# Designing a minibinder against a Knr4/Smi1-like protein

The site on this Knr4/Smi1-like domain-containing protein from Lachnospiraceae poses a problem of mixed chemistry. Methionines and aromatic rings lie among charged groups on a helical surface and its neighbouring loops. A binder has to cover the nonpolar parts while leaving the polar ones a partner or access to water.

Target sequence: MSIIENINERLSFDMETIGCGGEKEIEQVLSKSPIQLPDDYIELLKSIVGPQNVGVEFLVKNDGSSICIWSAKMALTQYEDYHRMYTEDFFISNELVEFIESVWFFGNDLGDLVYFYGKGKDGLGLYRVEDGSLGGEEADKIADTFTDFLVNGVGIDTAITL

Starting design, a 94-residue minibinder: SVAELLARDFSKSAEDIEYDDSDPDVSWIELRFPNFTLRVEMFPNRKVANYTVILKGDDGEELTIEGELDDDSDEAVFDFSVFMFTRRLVKRLS

Modelled complex:
């Protein structure tokens, strides 16, 4: 089932802002990810390249909140930026390093929440965490899979609510 | 510009903000907080941003930390990267 062709009725997006591609960047995502990424996420990445190569912004109907899923290129850029922030250039913390190196960040709400795939307090799945308070204990589970999240609408309120 | 977006984003939380985006080749923003000052100098054509952090200790002692963000991505990806990295850095320093 194609996620992008079967988006939940609560979400809207502009199809003209996305497109197919990104195979080179997807190979890099698979190479760099510290965790085995689910097949539905990899399939989604093939469909959200877009002319600006940033990904897709979903608007939550009747709410006005955003859920952004990053393109493979944007996710790679954010991976490098998180590593630069926490492991290389600025302020190193052993607890944050372990968290950063155990998950894959895949999107954000265009605000204070960042989304990751990984193991949190409620097992393997999609999580939200406040970008200023990173950690597995601080994260709330959105859904088990990208299909549950984006097609079946599981955890939409969790993804946008602080 | 990223400088203008950051100035708007921090308008209520920073004590003072200065920025200049009049030159298409270089822009900068300076964000002042009670315990630190963050300056970001951006070169969009080169996809480089230089960060300067001035930390203020309780006794008035200052420590300067410098860093660089560079990326060979498209302009939109670079702009998003600088915007988010700056926000993360401010949150971490706060």
């Amino acid at each position: 089932m194609s996620i992008i062709e079967n988006i939940n009725e609560r979400l809207s997006f502009d199809m003209e802002t996305i497109g197919c591609g990104g195979e080179k960047e997807i190979e890099q995502v698979l190479s760099k990810s510290p965790i085995q990424l689910p097949d539905d996420y990899i399939e989604l990445l093939k469909s959200i390249v877009g002319p600006q190569n940033v990904g897709v912004e979903f608007l939550v109907k009747n709410d006005g909140s955003s859920i952004c899923i990053w393109s493979a290129k944007m996710a790679l850029t954010q991976y490098e930026d998180y590593h630069r922030m926490y492991t290389e250039d600025f302020f190193i913390s052993n607890e944050l390093v372990e968290f950063i190196e155990s998950v894959w960040f895949f999107g954000n709400d265009l605000g204070d929440l960042v989304y990751f795939y990984g193991k949190g307090k409620d097992g393997l799945g999609l999580y939200r965490v406040e970008d200023g308070s990173l950690g597995g204990e601080e994260a709330d589970k959105i859904a088990d899979t990208f299909t549950d999240f984006l097609v079946n609408g599981v955890g939409i309120d969790t993804a946008i609510t602080l | 510009s990223v400088a203008e977006l950051l100035a708007r984003d921090f308008s209520k939380s920073a004590e003072d903000i200065e920025y200049d985006d009049s030159d298409p080749d270089v822009s900068w923003i300076e964000l002042r907080f009670p315990n630190f000052t963050l300056r970001v100098e951006m070169f969009p054509n080169r996809k480089v941003a230089n960060y300067t952090v001035i930390l203020k200790g309780d006794d008035g002692e200052e420590l300067t930390i410098e860093g660089e963000l560079d990326d060979d991505s498209d302009e939109a990806v670079f702009d998003f990267s600088v915007f988010m990295f700056t926000r993360r850095l401010v949150k971490r320093l706060s």

All structures and binding effects described here are model predictions, not experimental findings.

The starting design meets the target mainly through its second helix, helped by the preceding loop and strands 4 and 5. Each trial edits the best design so far and is compared with it.

## Trial 1: Arg88 to Thr

Changing Arg88 to Thr in the binder's second helix makes the design far less likely to bind, by the model. The arginine hydrogen-bonds to target Gln78 and Tyr82, lies against that tyrosine and forms a salt bridge with Asp131. With threonine, no reliable pose emerges. A short, neutral side chain probably cannot replace arginine's reach and charge.

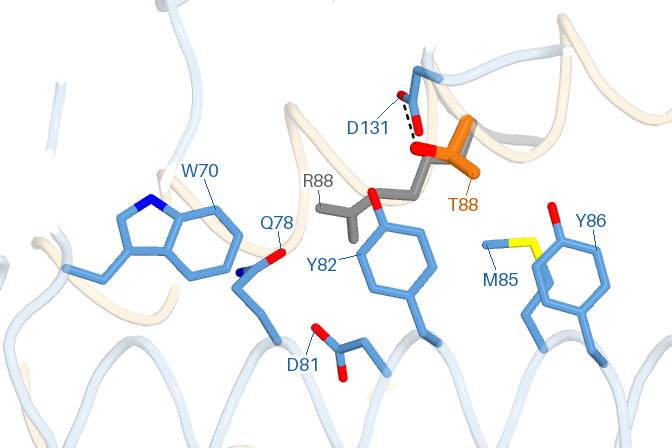
Binder Arg88 to Thr near target Gln78, Tyr82 and Asp131, with the old side chain gray, the new one orange and target residues blue. These views use one predicted model apiece and draw its polar contacts as dashes; the description keeps to bonds found in a majority of the models.

## Trial 2: Glu68 to Phe and Met84 to Ile

With Glu68 to Phe in strand 5 and Met84 to Ile in the second helix, the design ranks far lower. Binder Glu68 only grazes target Arg84 and Asp89, while binder Met84 brushes Gln78, Asn108, Gly111 and Asp131. Such light contacts do not explain why the variant has no dependable pose, and either edit could be responsible.

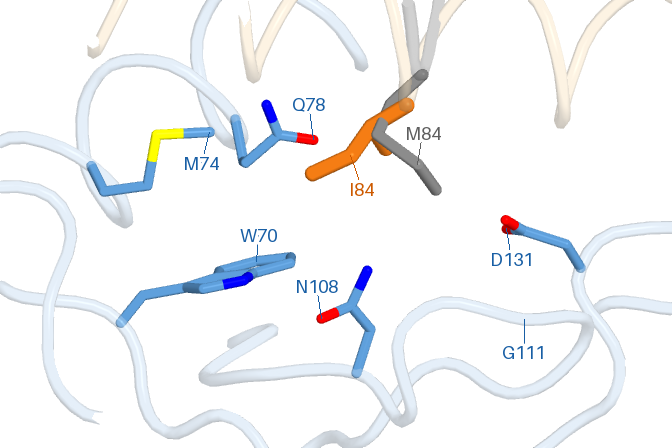
Binder Met84 to Ile near target Gln78, Asn108, Gly111 and Asp131.

## Trial 3: Met84 to Pro and Lys91 to His

Met84 to Pro and Lys91 to His, both in the second helix, give what is expected to be a much weaker binder. The model cannot place it with confidence. Proline may disrupt the helix, and histidine, shorter and mostly neutral, is a poor substitute in Lys91's salt bridge with target Asp112.

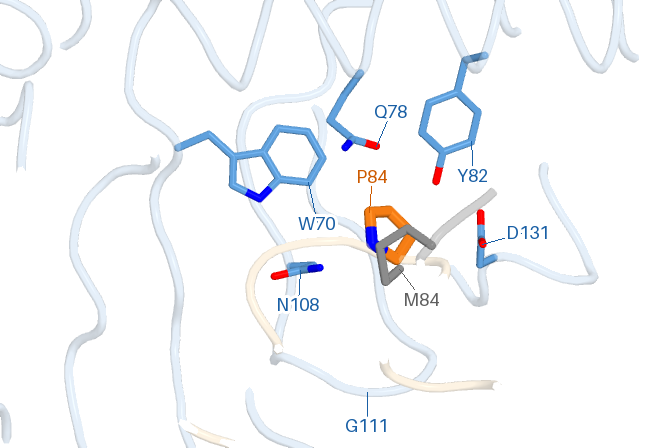
Binder Met84 to Pro near target Trp70, Gln78 and Asn108.

## Trial 4: Phe85 to Tyr

Phe85 to Tyr, in the second helix, ranks higher and is carried forward. The ring still rests on target Asp81, Met85 and Phe90, though no longer on Arg84. Binder Val53 now meets target Phe90, binder Arg88 meets Met85, and the backbone of binder Glu68 hydrogen-bonds to Asp89. Binder Phe80 loses its contact with target Gln78, and binder Ser81 its hydrogen bond to Asp81.

The new hydroxyl makes no evident hydrogen bond to the target, so the benefit may come from this resettling of the interface.

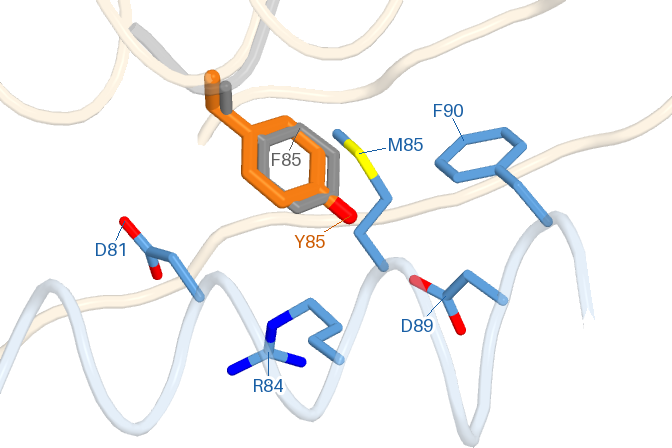
Binder Phe85 to Tyr near target Asp81, Arg84, Met85 and Phe90.

## Trial 5: Glu68 to Gln and Lys91 to Leu

The model finds binding far less likely after Glu68 to Gln and Lys91 to Leu, and gives no trustworthy pose. Binder Glu68 bonds to target Arg84 and Asp89 through its backbone, which glutamine could also do. Binder Lys91 lies against target Asp112 and Gly132 and pairs with the aspartate's charge, which leucine cannot. The lysine edit is therefore the likelier cause, though it is not isolated.

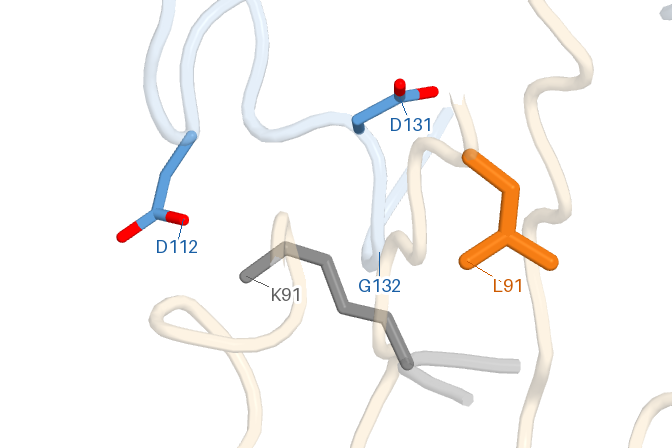
Binder Lys91 to Leu, overlaid on the earlier pose, near target Asp112, Asp131 and Gly132.

## Trial 6: Leu89 to Asp

Leu89 to Asp, in the second helix, is expected to weaken binding greatly. The leucine covers target Met85 and Phe90, whereas the aspartate variant finds no convincing pose. Burying a carboxylate against these nonpolar side chains would probably cost it its water with nothing in return.

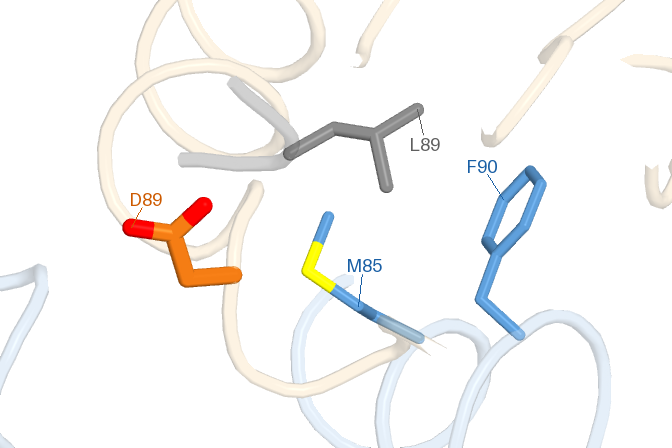
Binder Leu89 to Asp, overlaid on the earlier pose, near target Met85 and Phe90.

## Trial 7: Arg87 to Tyr

Replacing Arg87 with Tyr in the same helix ranks far lower. Arginine hydrogen-bonds to the backbone of target Gly111 and forms a salt bridge with Asp112. Tyrosine makes no lasting contact, suggesting that this acidic loop needs a flexible, positively charged partner.

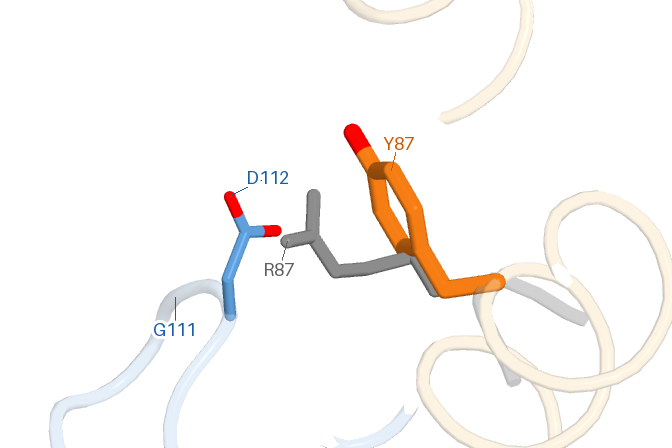
Binder Arg87 to Tyr near target Gly111 and Asp112.

## Trial 8: Ser81 to Ala and Arg87 to Val

Two edits in the second helix, Ser81 to Ala and Arg87 to Val, leave the design much less likely to bind, by the model. Binder Ser81 only skims target Met74, Thr77, Gln78 and Asp81, and alanine skims just Met74. Valine, like tyrosine before it, fails to engage Gly111 and Asp112. The pose shifts, and the target contacts of binder Val53 and the Glu68 backbone disappear. Given trial 7, losing the arginine may be explanation enough.

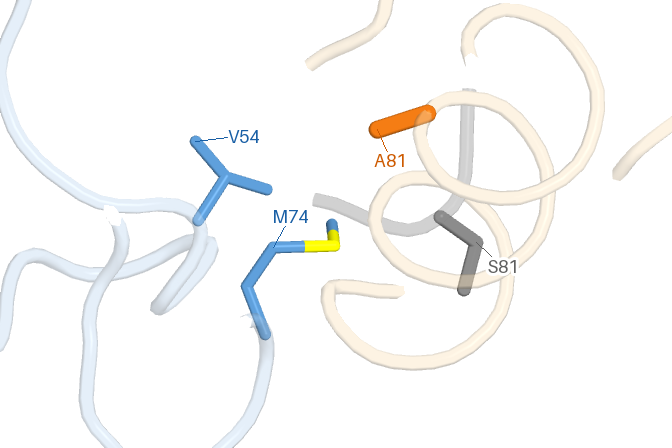
Binder Ser81 to Ala, with the old binder overlaid on the new pose, near target Val54 and Met74.

## Trial 9: Gly67 to Tyr and Phe80 to Glu

Gly67 to Tyr in strand 5, together with Phe80 to Glu in the second helix, is expected to make a stronger binder, and both edits are kept. Where glycine hardly reaches the target, tyrosine hydrogen-bonds to Asp81 and packs against Asp81 and Arg84. Glu80 retains the phenylalanine's contact with target Met74 but gives up Trp70 and Leu110.

Binder Leu63, Leu69 and Met84 gain contacts with target Phe90, Thr77 and Gln78, respectively. Binder Val53 and Tyr85 leave Phe90, and the Glu68 backbone releases target Asp89. The new tyrosine plausibly drives the gain, but neither edit is tested alone.

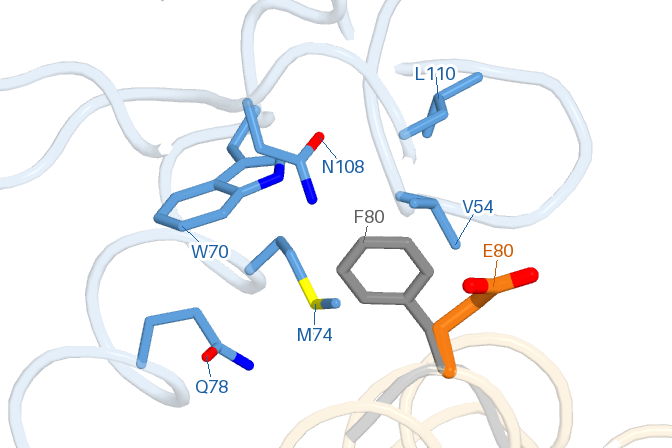
Binder Phe80 to Glu near target Trp70, Met74 and Leu110.

## Trial 10: Asp74 to Asn and Val77 to Arg

The design ranks far lower with Asp74 to Asn in the loop and Val77 to Arg in the helix that follows. Binder Asp74 lightly touches target Gln52 and Asn53, and binder Val77 sits against Asn53 and Thr77. The variant has no reliable pose. Arginine might crowd the valine's space or repel nearby target Lys73, although the loop edit could also contribute.

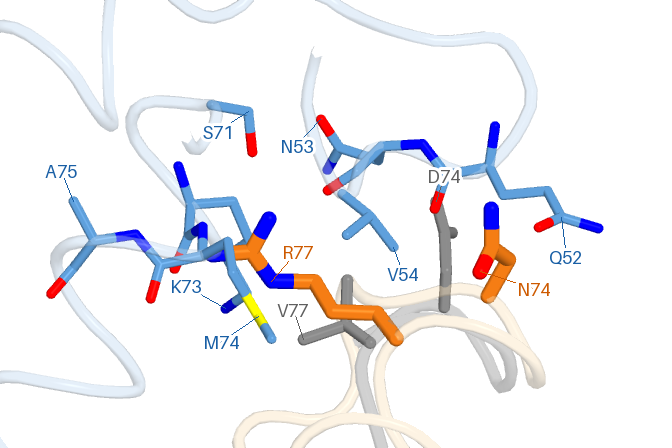
Binder Val77 to Arg and Asp74 to Asn, overlaid on the earlier pose, near target Gln52, Asn53 and Lys73.

## Trial 11: Asp74 to Ser and Met84 to Leu

Asp74 to Ser and Met84 to Leu make binding more likely, by the model, and both are carried forward. Unlike the aspartate, the small serine settles against target Gln52 and hydrogen-bonds to its backbone. Leu84 touches target Trp70 and Gln78 more lightly than methionine does. Binder Tyr85 regains target Arg84, while the Glu68 backbone lets go of it.

The serine's bond may explain the gain. Leucine also suits a helix better than the isoleucine or proline tried here earlier, so the credit cannot be divided.

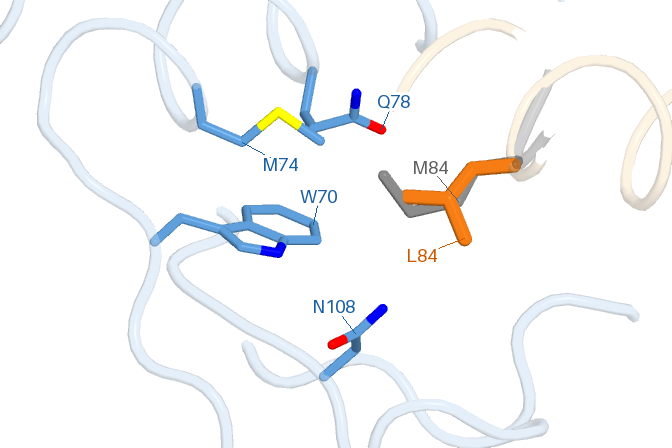
Binder Met84 to Leu near target Trp70, Met74, Gln78 and Asn108.

## Trial 12: Val2 to Pro and Leu63 to Arg

Val2 to Pro in the first helix and Leu63 to Arg in strand 5 leave the ranking about level, and are not kept. Neither residue at position 2 steadily contacts the target. Arg63 preserves leucine's packing on target Phe90 and adds a hydrogen bond to the Asp89 backbone, while binder Tyr85 loses target Arg84. Arginine's carbon chain apparently can stand in for leucine here.

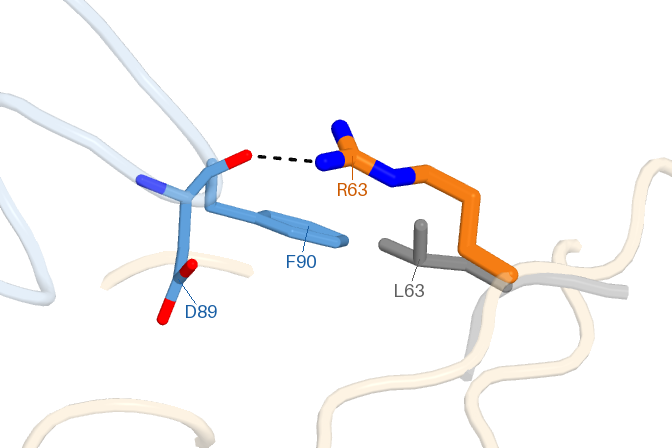
Binder Leu63 to Arg near target Asp89 and Phe90.

## Trial 13: Tyr51 to Arg and Arg92 to Leu

A weaker binder is expected from Tyr51 to Arg in strand 4 with Arg92 to Leu in the second helix. Position 51 has no persistent target contact before or after. Binder Arg92 hydrogen-bonds to the backbone of target Met85 and Phe91 and lies on Met85 and Tyr86. Leucine packs on Met85, Phe90 and Ile92 but cannot make those bonds, and binder Tyr85 loses target Arg84. Nonpolar packing seems not to repay the lost hydrogen bonding.

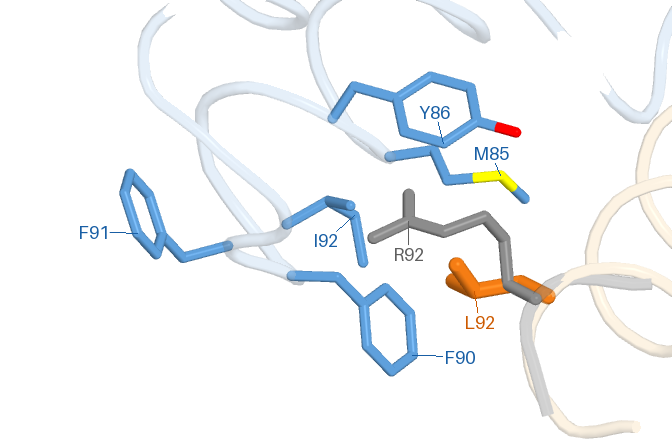
Binder Arg92 to Leu near target Met85, Tyr86, Phe90, Phe91 and Ile92.

## Trial 14: Val77 to Glu and Arg87 to Lys

Val77 to Glu with Arg87 to Lys ranks far lower. Glu77 trades valine's contact with target Thr77 for Lys73 and Met74, forming a salt bridge with the lysine, while binder Asp70 loses its own bridge to it. Lys87 keeps the bond to the target's Gly111 backbone but not the bridge to Asp112. Binder Tyr67 also leaves target Arg84, and binder Ser81 loses a hydrogen bond to Gln78. The new salt bridge may simply displace an old one, and charge alone may not suffice at position 87.

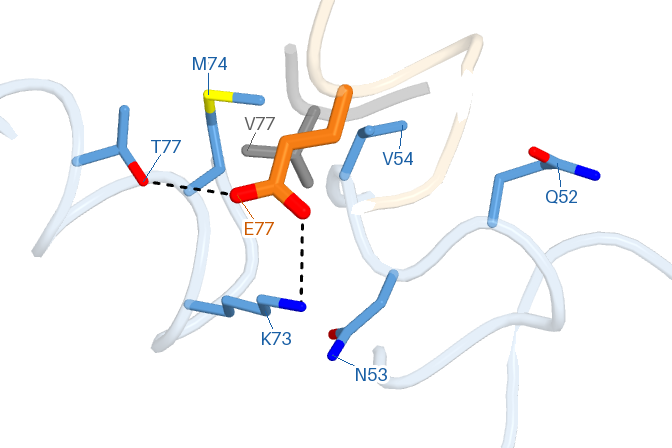
Binder Val77 to Glu near target Lys73, Met74 and Thr77.

## Trial 15: Leu89 to Ser and Arg92 to Asp

By the model, Leu89 to Ser and Arg92 to Asp make binding far less likely. No credible pose remains. Serine offers little to replace leucine's packing on target Met85, and aspartate cannot donate arginine's hydrogen bonds to the backbone of target Met85 and Phe91. Either loss could matter.

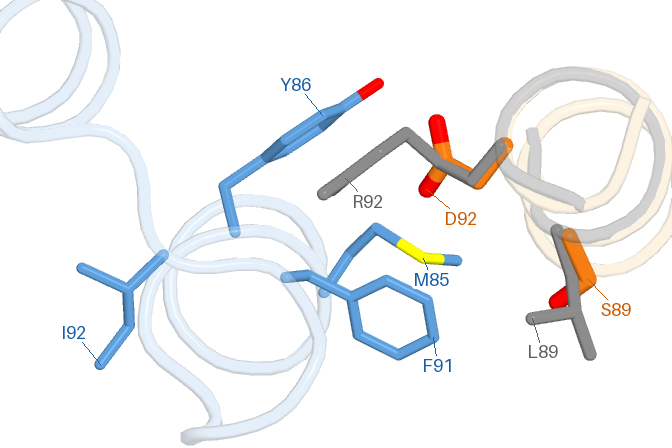
Binder Arg92 to Asp and Leu89 to Ser, overlaid on the earlier pose, near target Met85, Tyr86 and Phe91.

## Trial 16: Glu68 to Tyr and Ala76 to Ile

Glu68 to Tyr in strand 5 and Ala76 to Ile in the second helix give a design that ranks lower. Tyr68 turns a glancing contact with target Arg84 into a hydrogen bond from the binder's backbone. Ile76, like alanine, only grazes target Gln52 and Val54. Binder Leu89 gains target Phe91, and binder Ser81 loses its bond to Gln78. These small shifts do not clearly explain the drop.

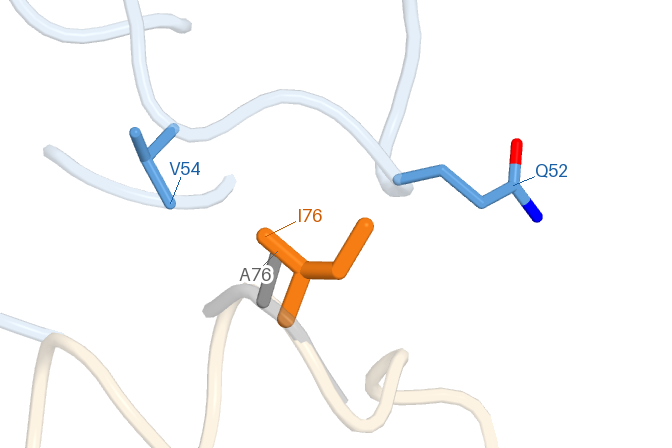
Binder Ala76 to Ile near target Gln52 and Val54.

## The final design

The best design overall comes from trial 11. It carries Gly67 to Tyr, Asp74 to Ser, Phe80 to Glu, Met84 to Leu and Phe85 to Tyr. It ranks far higher than the start, and its interface is predicted with confidence.

Final sequence: SVAELLARDFSKSAEDIEYDDSDPDVSWIELRFPNFTLRVEMFPNRKVANYTVILKGDDGEELTIEYELDDDSSEAVFDESVFLYTRRLVKRLS

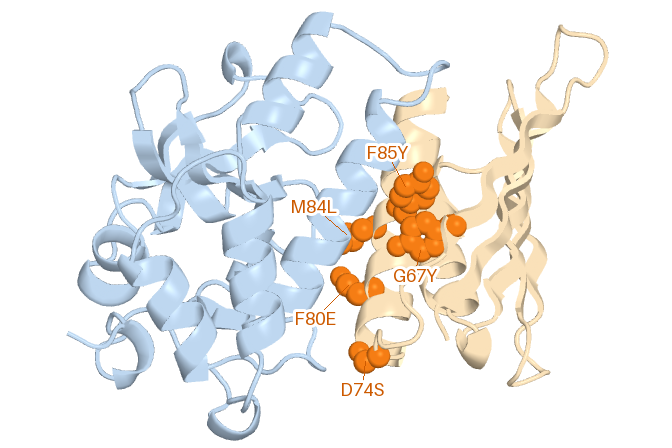
The final complex, with the target pale blue, the binder pale orange and side chains that differ from the start as orange spheres.

## What this target wants from a binder

The predictions favor a helix whose long basic side chains meet the target's polar groups. Binder Arg87 serves target Gly111 and Asp112, and Arg88 serves Gln78, Tyr82 and Asp131; replacing either alone is very costly in the model. Paired edits also support Lys91 beside target Asp112 and Arg92 against the backbone of Met85 and Phe91.

Around target Met85, the model favors nonpolar leucine at binder position 89 and tyrosine over phenylalanine at 85. Tyr67 against target Asp81 and Arg84, and Ser74 against Gln52, look useful, though each arrives with a second edit. Binder Asp70 and Asp72 pair with target Lys73, and position 63 appears to accept leucine or arginine over Phe90.

The predictions argue against an acid at binder position 89 and against trading away the helix's basic residues. With less certainty, they also disfavor a charged side chain at 77, proline or isoleucine at 84, and replacing Glu68.